# Side-chain replacements in a minibinder against an E. coli Rha family regulator

The site posed a problem of mixed chemistry: a binder had to cover a largely helical surface of alanines and larger hydrophobic residues while accommodating the acidic side chains around it. The target was an Rha family transcriptional regulator from Escherichia coli, possibly a single domain of the protein.

Target sequence: MYYVKVCNNEPLTTSADVAQAFSTTNNSIVMAIDALRIPHTAAARHFFKEQRPLEGSDREITIYRMTKDGFTLLMESIDGPGVKDIKLAYIEAFNAINSVLKAEYERMLYNRLYQETKIIRTATEHHRLLTGSDAQWNENSR

Starting binder, 79 residues: MAERLRRLLGLVESRRLNPHLLEMLAGAALFAFRYEPTDETLAILERFAVALRRQSADFPPESAEKIEGEIADYKRRKR

In silico complex, binder last:
């Protein structure tokens, strides 16, 4: 169901999903990505090439996963009626998913910082006790 | 998440979209709602479900049914 899926805490789409949106073939999208005139280092940050087995065959097909920025670069190479609506729908889908992922990441970071603060406070108390005498308290984050 | 859901709703209410785009937007809407299921985001999701059904006789029933199921589950949990 989801044509923009989360991978490694980042929303990605595939060349196959984009092909469906544009009523074209996956190979056409793959060729368009390969034809982009961008530095290899930039391409590696935004497009991730995968080989997938073709169902019912020994052959493999090439699929690209791409970031929002990769999708945006690709869309600059595609023109035609209806492209604007496709681009806008994808952008809003990416933005909605990114908003969730960002909120989740910030919550995780807050929780980690809270636990690390407990660890630092415990270690500081342990150091004070070793230089001043008493045994360290038992803390949750040991 | 309400703001993101409102943007997705605006697209579906304001223009005719092909079935692939409708399913993509439905997936994004569900993902956002599941993260923050509140009375506000529920109300937006209810309008989203109506807009999906209005737009597409060919829209796969599973997507609309899945959204409607999430709405029903939320209302059940609030009781």
């Amino acid at each position: 169901m989801y044509y923009v899926k989360v991978c490694n805490n980042e929303p990605l789409t595939t060349s196959a999903d984009v092909a469906q949106a544009f009523s074209t073939t996956n190979n056409s999208i793959v060729m368009a990505i390969d034809a982009l005139r961008i530095p290899h280092t930039a391409a590696a940050r935004h497009f991730f090439k995968e080989q997938r087995p073709l169902e019912g065959s020994d052959r493999e097909i090439t699929i690209y996963r791409m970031t929002k920025d990769g999708f945006t670069l690709l869309m600059e190479s595609i023109d035609g009626p209806g492209v604007k609506d496709i681009k806008l729908a994808y952008i809003e889908a990416f933005n909605a998913i990114n908003s969730v992922l960002k909120a989740e990441y910030e919550r995780m970071l807050y929780n980690r910082l809270y636990q690390e603060t407990k660890i630092i406070r415990t270690a500081t108390e342990h150091h004070r006790l070793l230089t001043g005498s008493d045994a360290q308290w038992n803390e949750n984050s040991r | 998440m309400a703001e993101r859901l409102r943007r997705l709703l605006g697209l579906v209410e304001s223009r005719r979209l092909n079935p692939h785009l409708l399913e993509m937007l439905a997936g994004a809407a569900l993902f956002a709602f599941r993260y923050e299921p509140t009375d506000e985001t529920l109300a937006i999701l209810e309008r989203f479900a109506v807009a999906l059904r209005r737009q597409s006789a060919d829209f796969p029933p599973e997507s609309a049914e899945k959204i409607e199921g999430e709405i029903a589950d939320y209302k059940r949990r609030k009781r």

In the starting model, binder helix 2 lay along the target's A89, Y90, A93, I97 and V100, while helix 1 and the following loop brought arginines to the target's E92 and D85. All structures and binding effects here were computed, and none has been tested experimentally. Each candidate was made from the best design so far, called the reference, and compared with it. Replacements always refer to the binder.

## 1. E23Q/E62K

E23Q/E62K left predicted binding about the same. In helix 2, E23 had rested against the target's M1, whereas the neutral glutamine only grazed target M1 and Y3. Position 62, in helix 4, made no lasting contact with either charge. Neither acid appeared essential, and the starting design remained the reference.

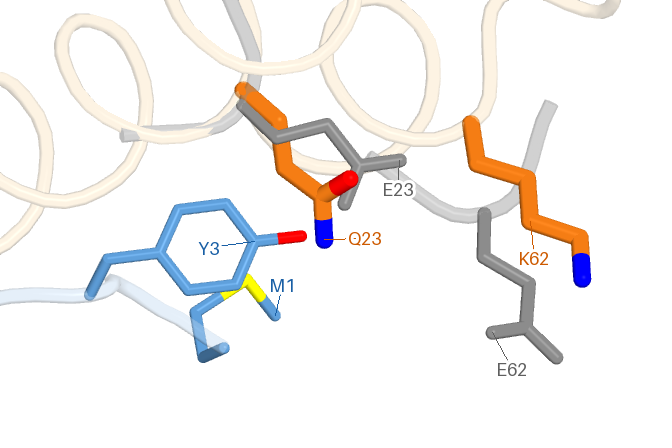
E23Q/E62K with target M1 and Y3, with old side chains gray, new ones orange and target residues blue, as in all close-ups. Here and below, any dashes link polar atoms that lie close in one sampled model; the description keeps to bonds found in a majority of the models.

## 2. M1R/L21K

M1R/L21K gave a large predicted loss and was dropped. No reliable bound arrangement emerged. The binder's M1 had touched target S99 and V100, and its L21, in helix 2, had met target I86 and Y90. Placing charges against these mostly nonpolar surfaces plausibly carried a desolvation cost, though either replacement could have been responsible.

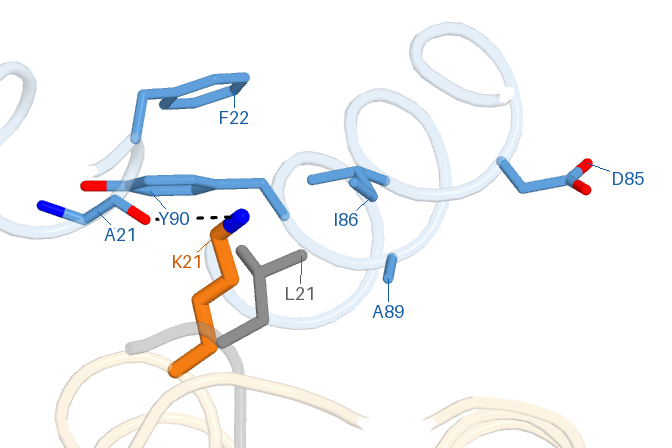
L21K with target A21, F22, D85, I86, A89 and Y90.

## 3. R4F/E13R/F31L

R4F/E13R/F31L was predicted to diminish binding sharply. The complex could not be modeled with confidence, leaving only the old contacts as a guide. R4 in helix 1 had hydrogen-bonded to target S99, which phenylalanine cannot do, and F31 in helix 2 had covered target I97 and V100, where leucine offers less surface. E13 had no regular partner. The reference stood.

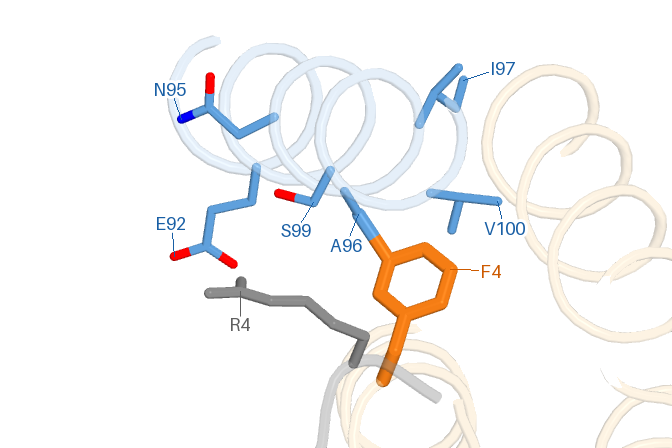
R4F with target E92, N95, A96 and S99.

## 4. M1H/R15K/A28I

For M1H/R15K/A28I, the result was a large predicted loss. Its placement on the target was uncertain. A28 in helix 2 had sat against target A93, a close approach that may leave no room for isoleucine. The candidate also altered the loop arginine that paired with target D85 and the methionine beside target V100, so the cause stayed unresolved. Nothing was kept.

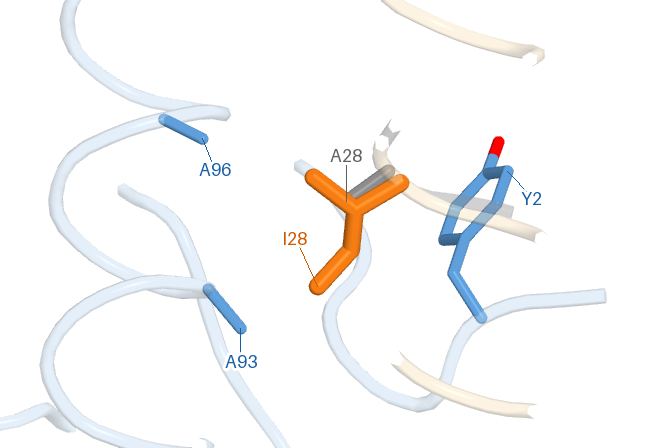
A28I with target Y2, A93 and A96.

## 5. L11Y/R34S

L11Y/R34S brought a steep predicted loss and was set aside. In helix 1, tyrosine retained the leucine's contacts with target L88 and E92 and added A89. Serine at 34 lost the arginine's hydrogen bond to target Y2. Elsewhere, binder L8 reached target A96, but binder L21 left target Y90. The missing bond, or a shift forced by the rigid ring, may have outweighed the additions.

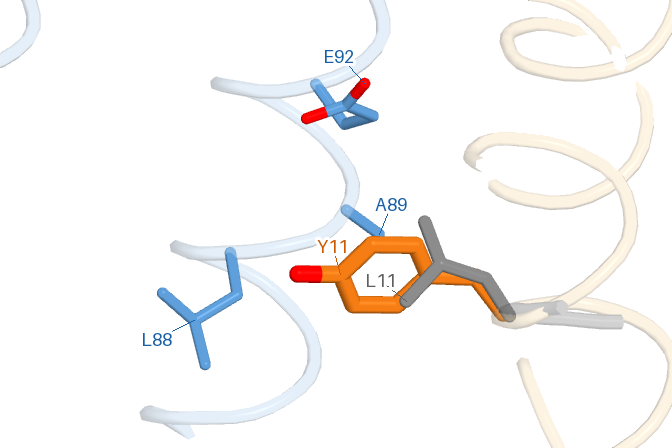
L11Y with target L88, A89 and E92.

## 6. L21I/M24I/Y35R

L21I/M24I/Y35R produced a predicted gain and became the reference. All three positions lay in helix 2. I21 kept target I86 and exchanged Y90 for D85 and A89, while I24 kept target Y3, A89 and Y90 but gave up A93. Y35 had lain against target V100, A103 and E104; arginine let go of A103 and formed a salt bridge with E104.

Binder E36 also paired with target R107, and binder H20 gained a hydrogen bond to the backbone of target Q20, although binder R4 lost its bond to target S99. Better charge pairing with continued hydrophobic cover was a plausible explanation, but no replacement was isolated.

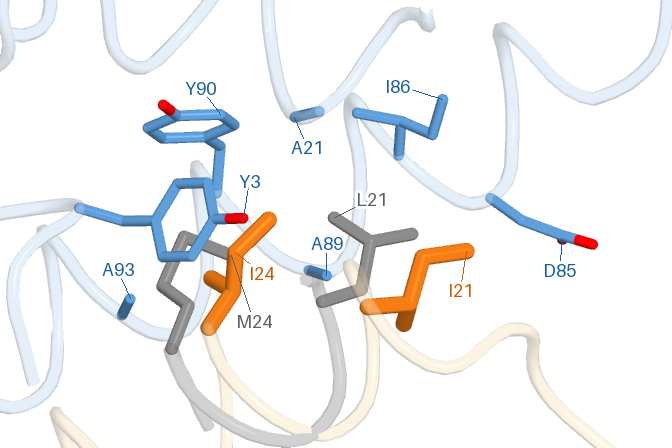
M24I/L21I with target Y3, I86, A89, Y90 and A93.

## 7. G27K/R35K

A large predicted loss followed G27K/R35K, and the reference was unchanged. The model did not settle on a dependable complex. G27 in helix 2 had only skimmed the target's M1, and a long lysine might have crowded that chain end. At 35, lysine preserved the charge but lacked arginine's reach and broad hydrogen-bonding group, which may have mattered for target E104.

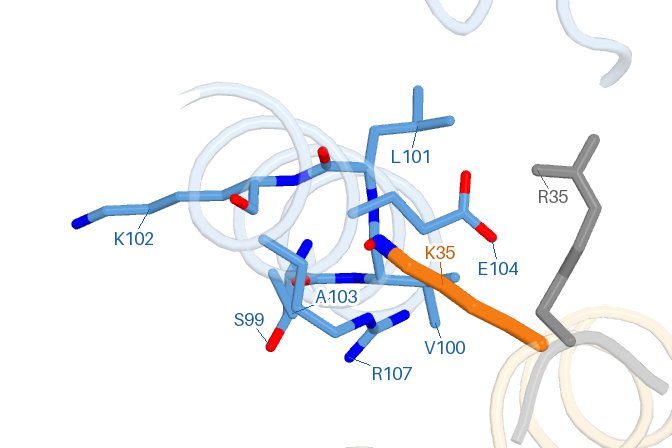
R35K laid onto the earlier design's pose, with target V100, A103, E104 and R107.

## 8. I21F/L25S/F31Q

I21F/L25S/F31Q was predicted to diminish binding greatly and was discarded. No trustworthy binding geometry was found. The three helix 2 residues had covered a strip from target I86 and A89 to V6, I97 and V100. A bulky ring at 21 and polar side chains at 25 and 31 probably spoiled the fit to this hydrophobic strip.

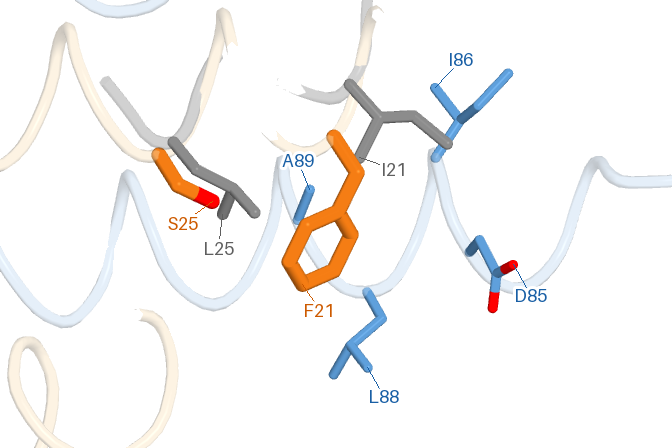
I21F/L25S with target D85, I86, L88 and A89.

## 9. L8K/G27D

L8K/G27D registered a predicted loss and was not retained. In helix 1, lysine stayed beside target E92 but lost the leucine's contact with A96. D27 gained a hydrogen bond to the backbone of target Y3. Binder R4 formed a salt bridge with target E92, while the bridge from binder R15 to target D85 disappeared. The new polar contacts apparently did not repay what was surrendered.

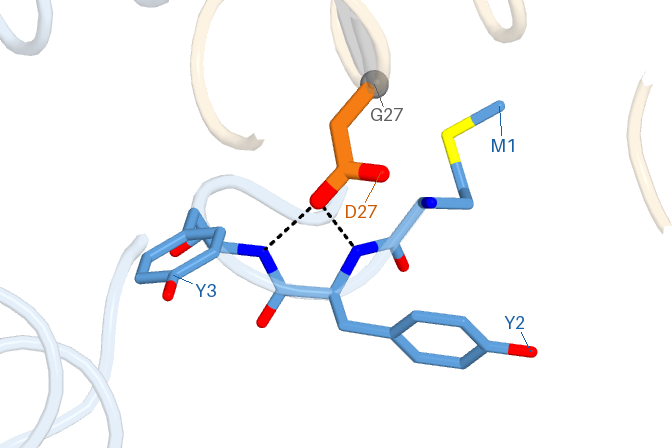
G27D with target M1, Y2 and Y3.

## 10. R4T/G27N

With R4T/G27N, the predicted loss was large. R4 had stretched across target N95, A96 and S99, whereas the short threonine reached only A96. N27 hydrogen-bonded to the backbone of target M1, but binder H20 lost its backbone bond to target Q20. Reduced coverage at 4 or displacement around 27 could explain the result. The reference stayed in place.

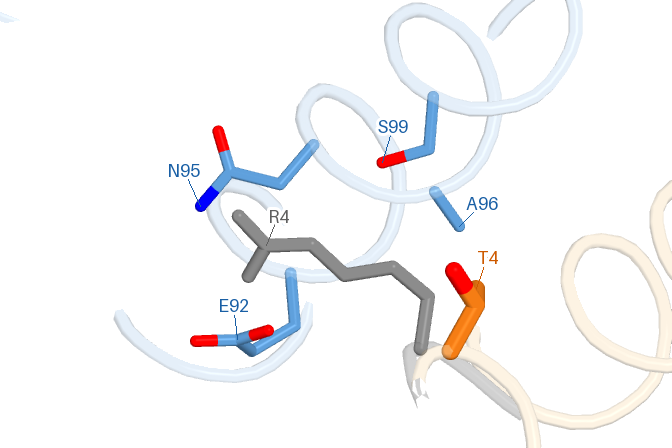
R4T with target E92, N95, A96 and S99.

## 11. R7N/A28I

R7N/A28I led to a severe predicted loss and went no further. The bound position was again unreliable. Asparagine removed the charge with which R7, in helix 1, had paired with target E92. Isoleucine once more put a branched side chain opposite target A93, consistent with crowding there, though not proof of it.

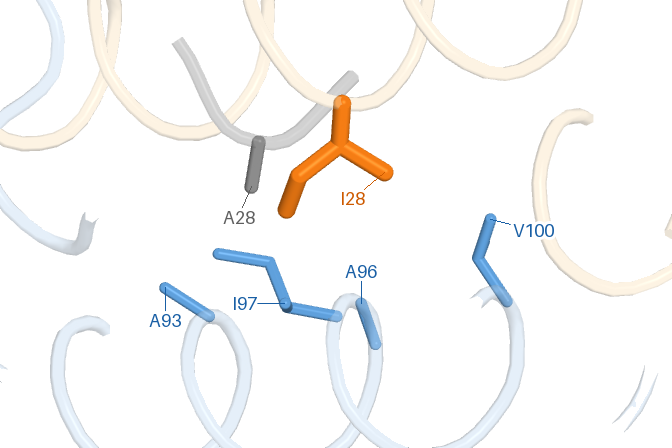
A28I with target A93, A96, I97 and V100.

## 12. L11H/A28Q/F31I

L11H/A28Q/F31I was predicted to diminish binding substantially and was rejected. Without a credible modeled complex, the new contacts were unknown. Histidine put a polar ring where leucine had met target L88, glutamine enlarged the residue facing target A93, and isoleucine removed the aromatic surface over target V6, I97 and V100. Each was a plausible liability.

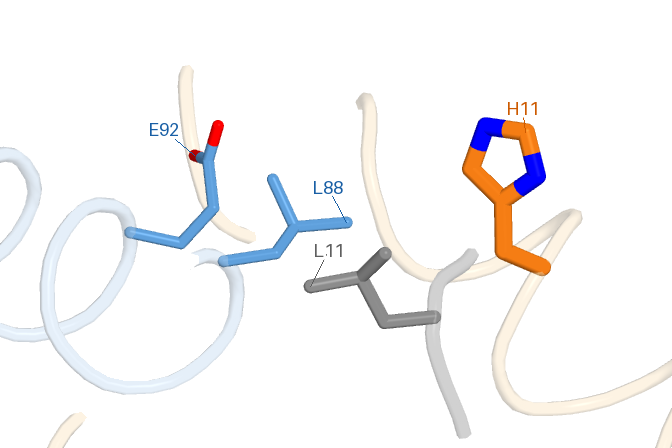
L11H laid onto the earlier design's pose, with target L88 and E92.

## 13. F31W/K66E

F31W/K66E was predicted to boost binding, and both replacements were carried forward. Tryptophan held the phenylalanine's contacts with target V6, I97 and V100 and extended to L101. In helix 4, E66 stayed against target M1 and added a hydrogen bond to target Y2. Binder R35 lost its close packing with target E104, and the bridge from binder E36 to target R107 lapsed. Fuller hydrophobic coverage, the new bond, or both may have compensated.

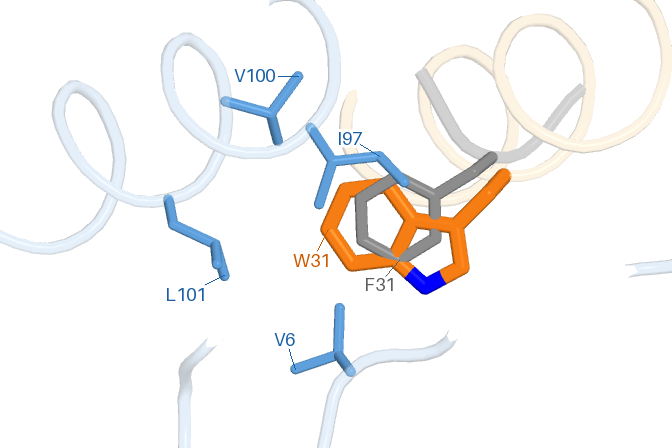
F31W with target V6, I97, V100 and L101.

## 14. L11M/A32V

L11M/A32V yielded a predicted gain, making it the new reference. Methionine kept target L88 and E92 and added A89. Tyrosine had reached the same residues in candidate 5, so that contact alone did not explain the gain; a flexible chain may fit more easily than a ring. In helix 2, A32 had scarcely reached target V100, while valine settled against both A96 and V100, apparently filling spare room. Binder E36 also recovered its salt bridge with target R107.

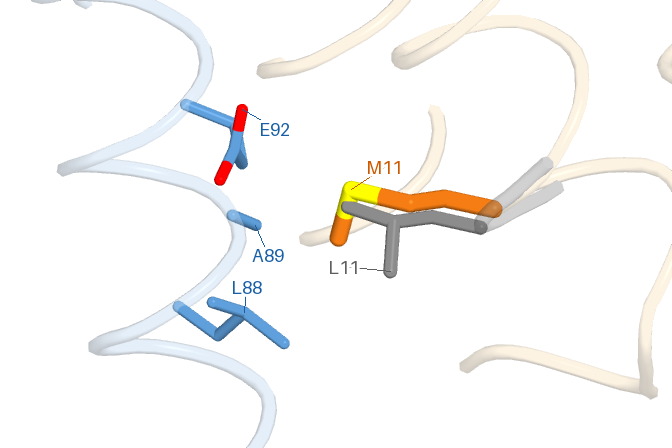
L11M with target L88, A89 and E92.

## 15. G10E/E65R/K78R

G10E/E65R/K78R made no appreciable difference to predicted binding and was not adopted. Position 10 in helix 1 and positions 65 and 78 in helix 4 had no persistent target contact before or after, which probably explained their tolerance. A few contacts shifted elsewhere, with binder L30 meeting target Y2 and binder I21 leaving target A89.

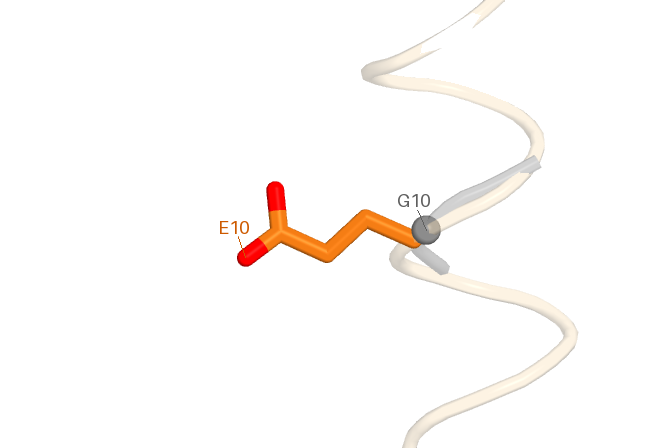
G10E, with no target residue close enough to be drawn.

## 16. I24F/L30A

The pair I24F/L30A incurred a large predicted loss. Phenylalanine kept target Y3, A89 and Y90 and added V4 and A93, while alanine at 30 gave up a marginal contact with target M1. Nearby, binder H20 lost its hold on target A21 and the Q20 backbone, and binder I21 left target D85. The ring may have gained its contacts by displacing its neighbors on helix 2. The reference was kept.

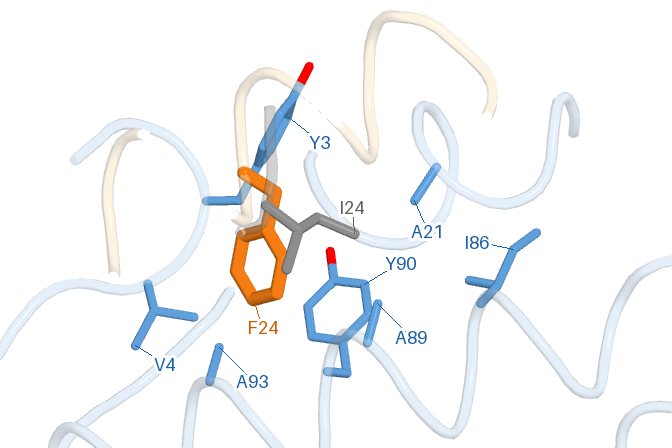
I24F with target Y3, V4, A89, Y90 and A93.

## 17. M1E/E23M/R35F

M1E/E23M/R35F resulted in a heavy predicted loss and was not kept. Binder E1 traded contact with target V100 for a hydrogen bond to S99. M23 stayed against target M1 and Y3 but lost the glutamate's bond to the M1 backbone. F35 spread over target V100, A103, E104 and R107 without the salt bridge to E104. Binder L8 and M11 also lost target A96 and A89, respectively. The wider aromatic contact seemingly could not offset these changes.

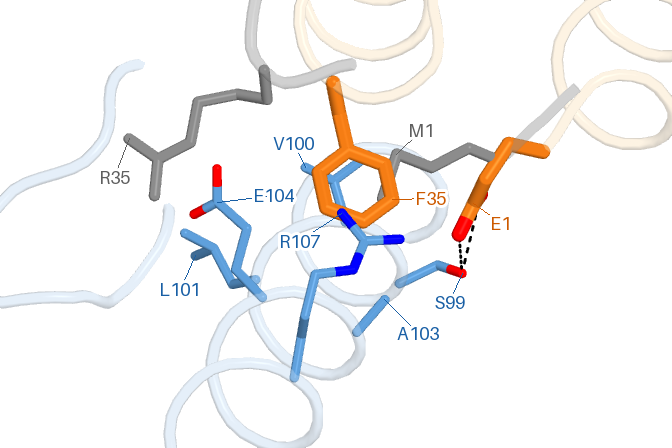
R35F/M1E with target S99, V100, A103, E104 and R107.

## The resulting design and what the target favored

Candidate 14 was the best overall. It carried L11M/L21I/M24I/F31W/A32V/Y35R/K66E, with a confidently modeled interface and a large predicted gain over the start.

Final binder: MAERLRRLLGMVESRRLNPHILEILAGAALWVFRREPTDETLAILERFAVALRRQSADFPPESAEEIEGEIADYKRRKR

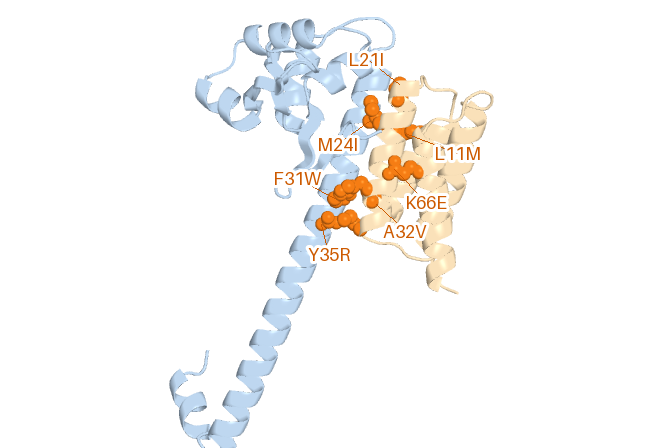
The whole final complex, with the target pale blue, the binder pale orange and side chains that differ from the start as orange spheres.

Because replacements always came in groups, preferences at single positions remained inferences. The predictions favored a hydrophobic face on binder helix 2, sized to the surface opposite: aliphatic residues at 21, 24 and 25 over target I86, A89 and Y90, alanine at 28 against A93, tryptophan at 31 across V6, I97, V100 and L101, and valine at 32 by A96 and V100. On helix 1, they favored leucine at 8 by target A96 and methionine at 11 by L88 and A89.

Around this core, the favored design matched the target's charges, with binder R4 and R7 by E92, R15 by D85, R35 by E104 and E36 by R107. Binder H20, E23 and E66 supplied hydrogen bonds to the target's N-terminal region.

The predictions argued against charged or polar replacements in the hydrophobic core, aromatic rings at 11, 21 and 24, enlarging G27 or A28, shrinking the residue at 31, and replacing the binder's M1 or its interface arginines. Added contacts were not favored when they came at the expense of neighboring packing, hydrogen bonds or salt bridges.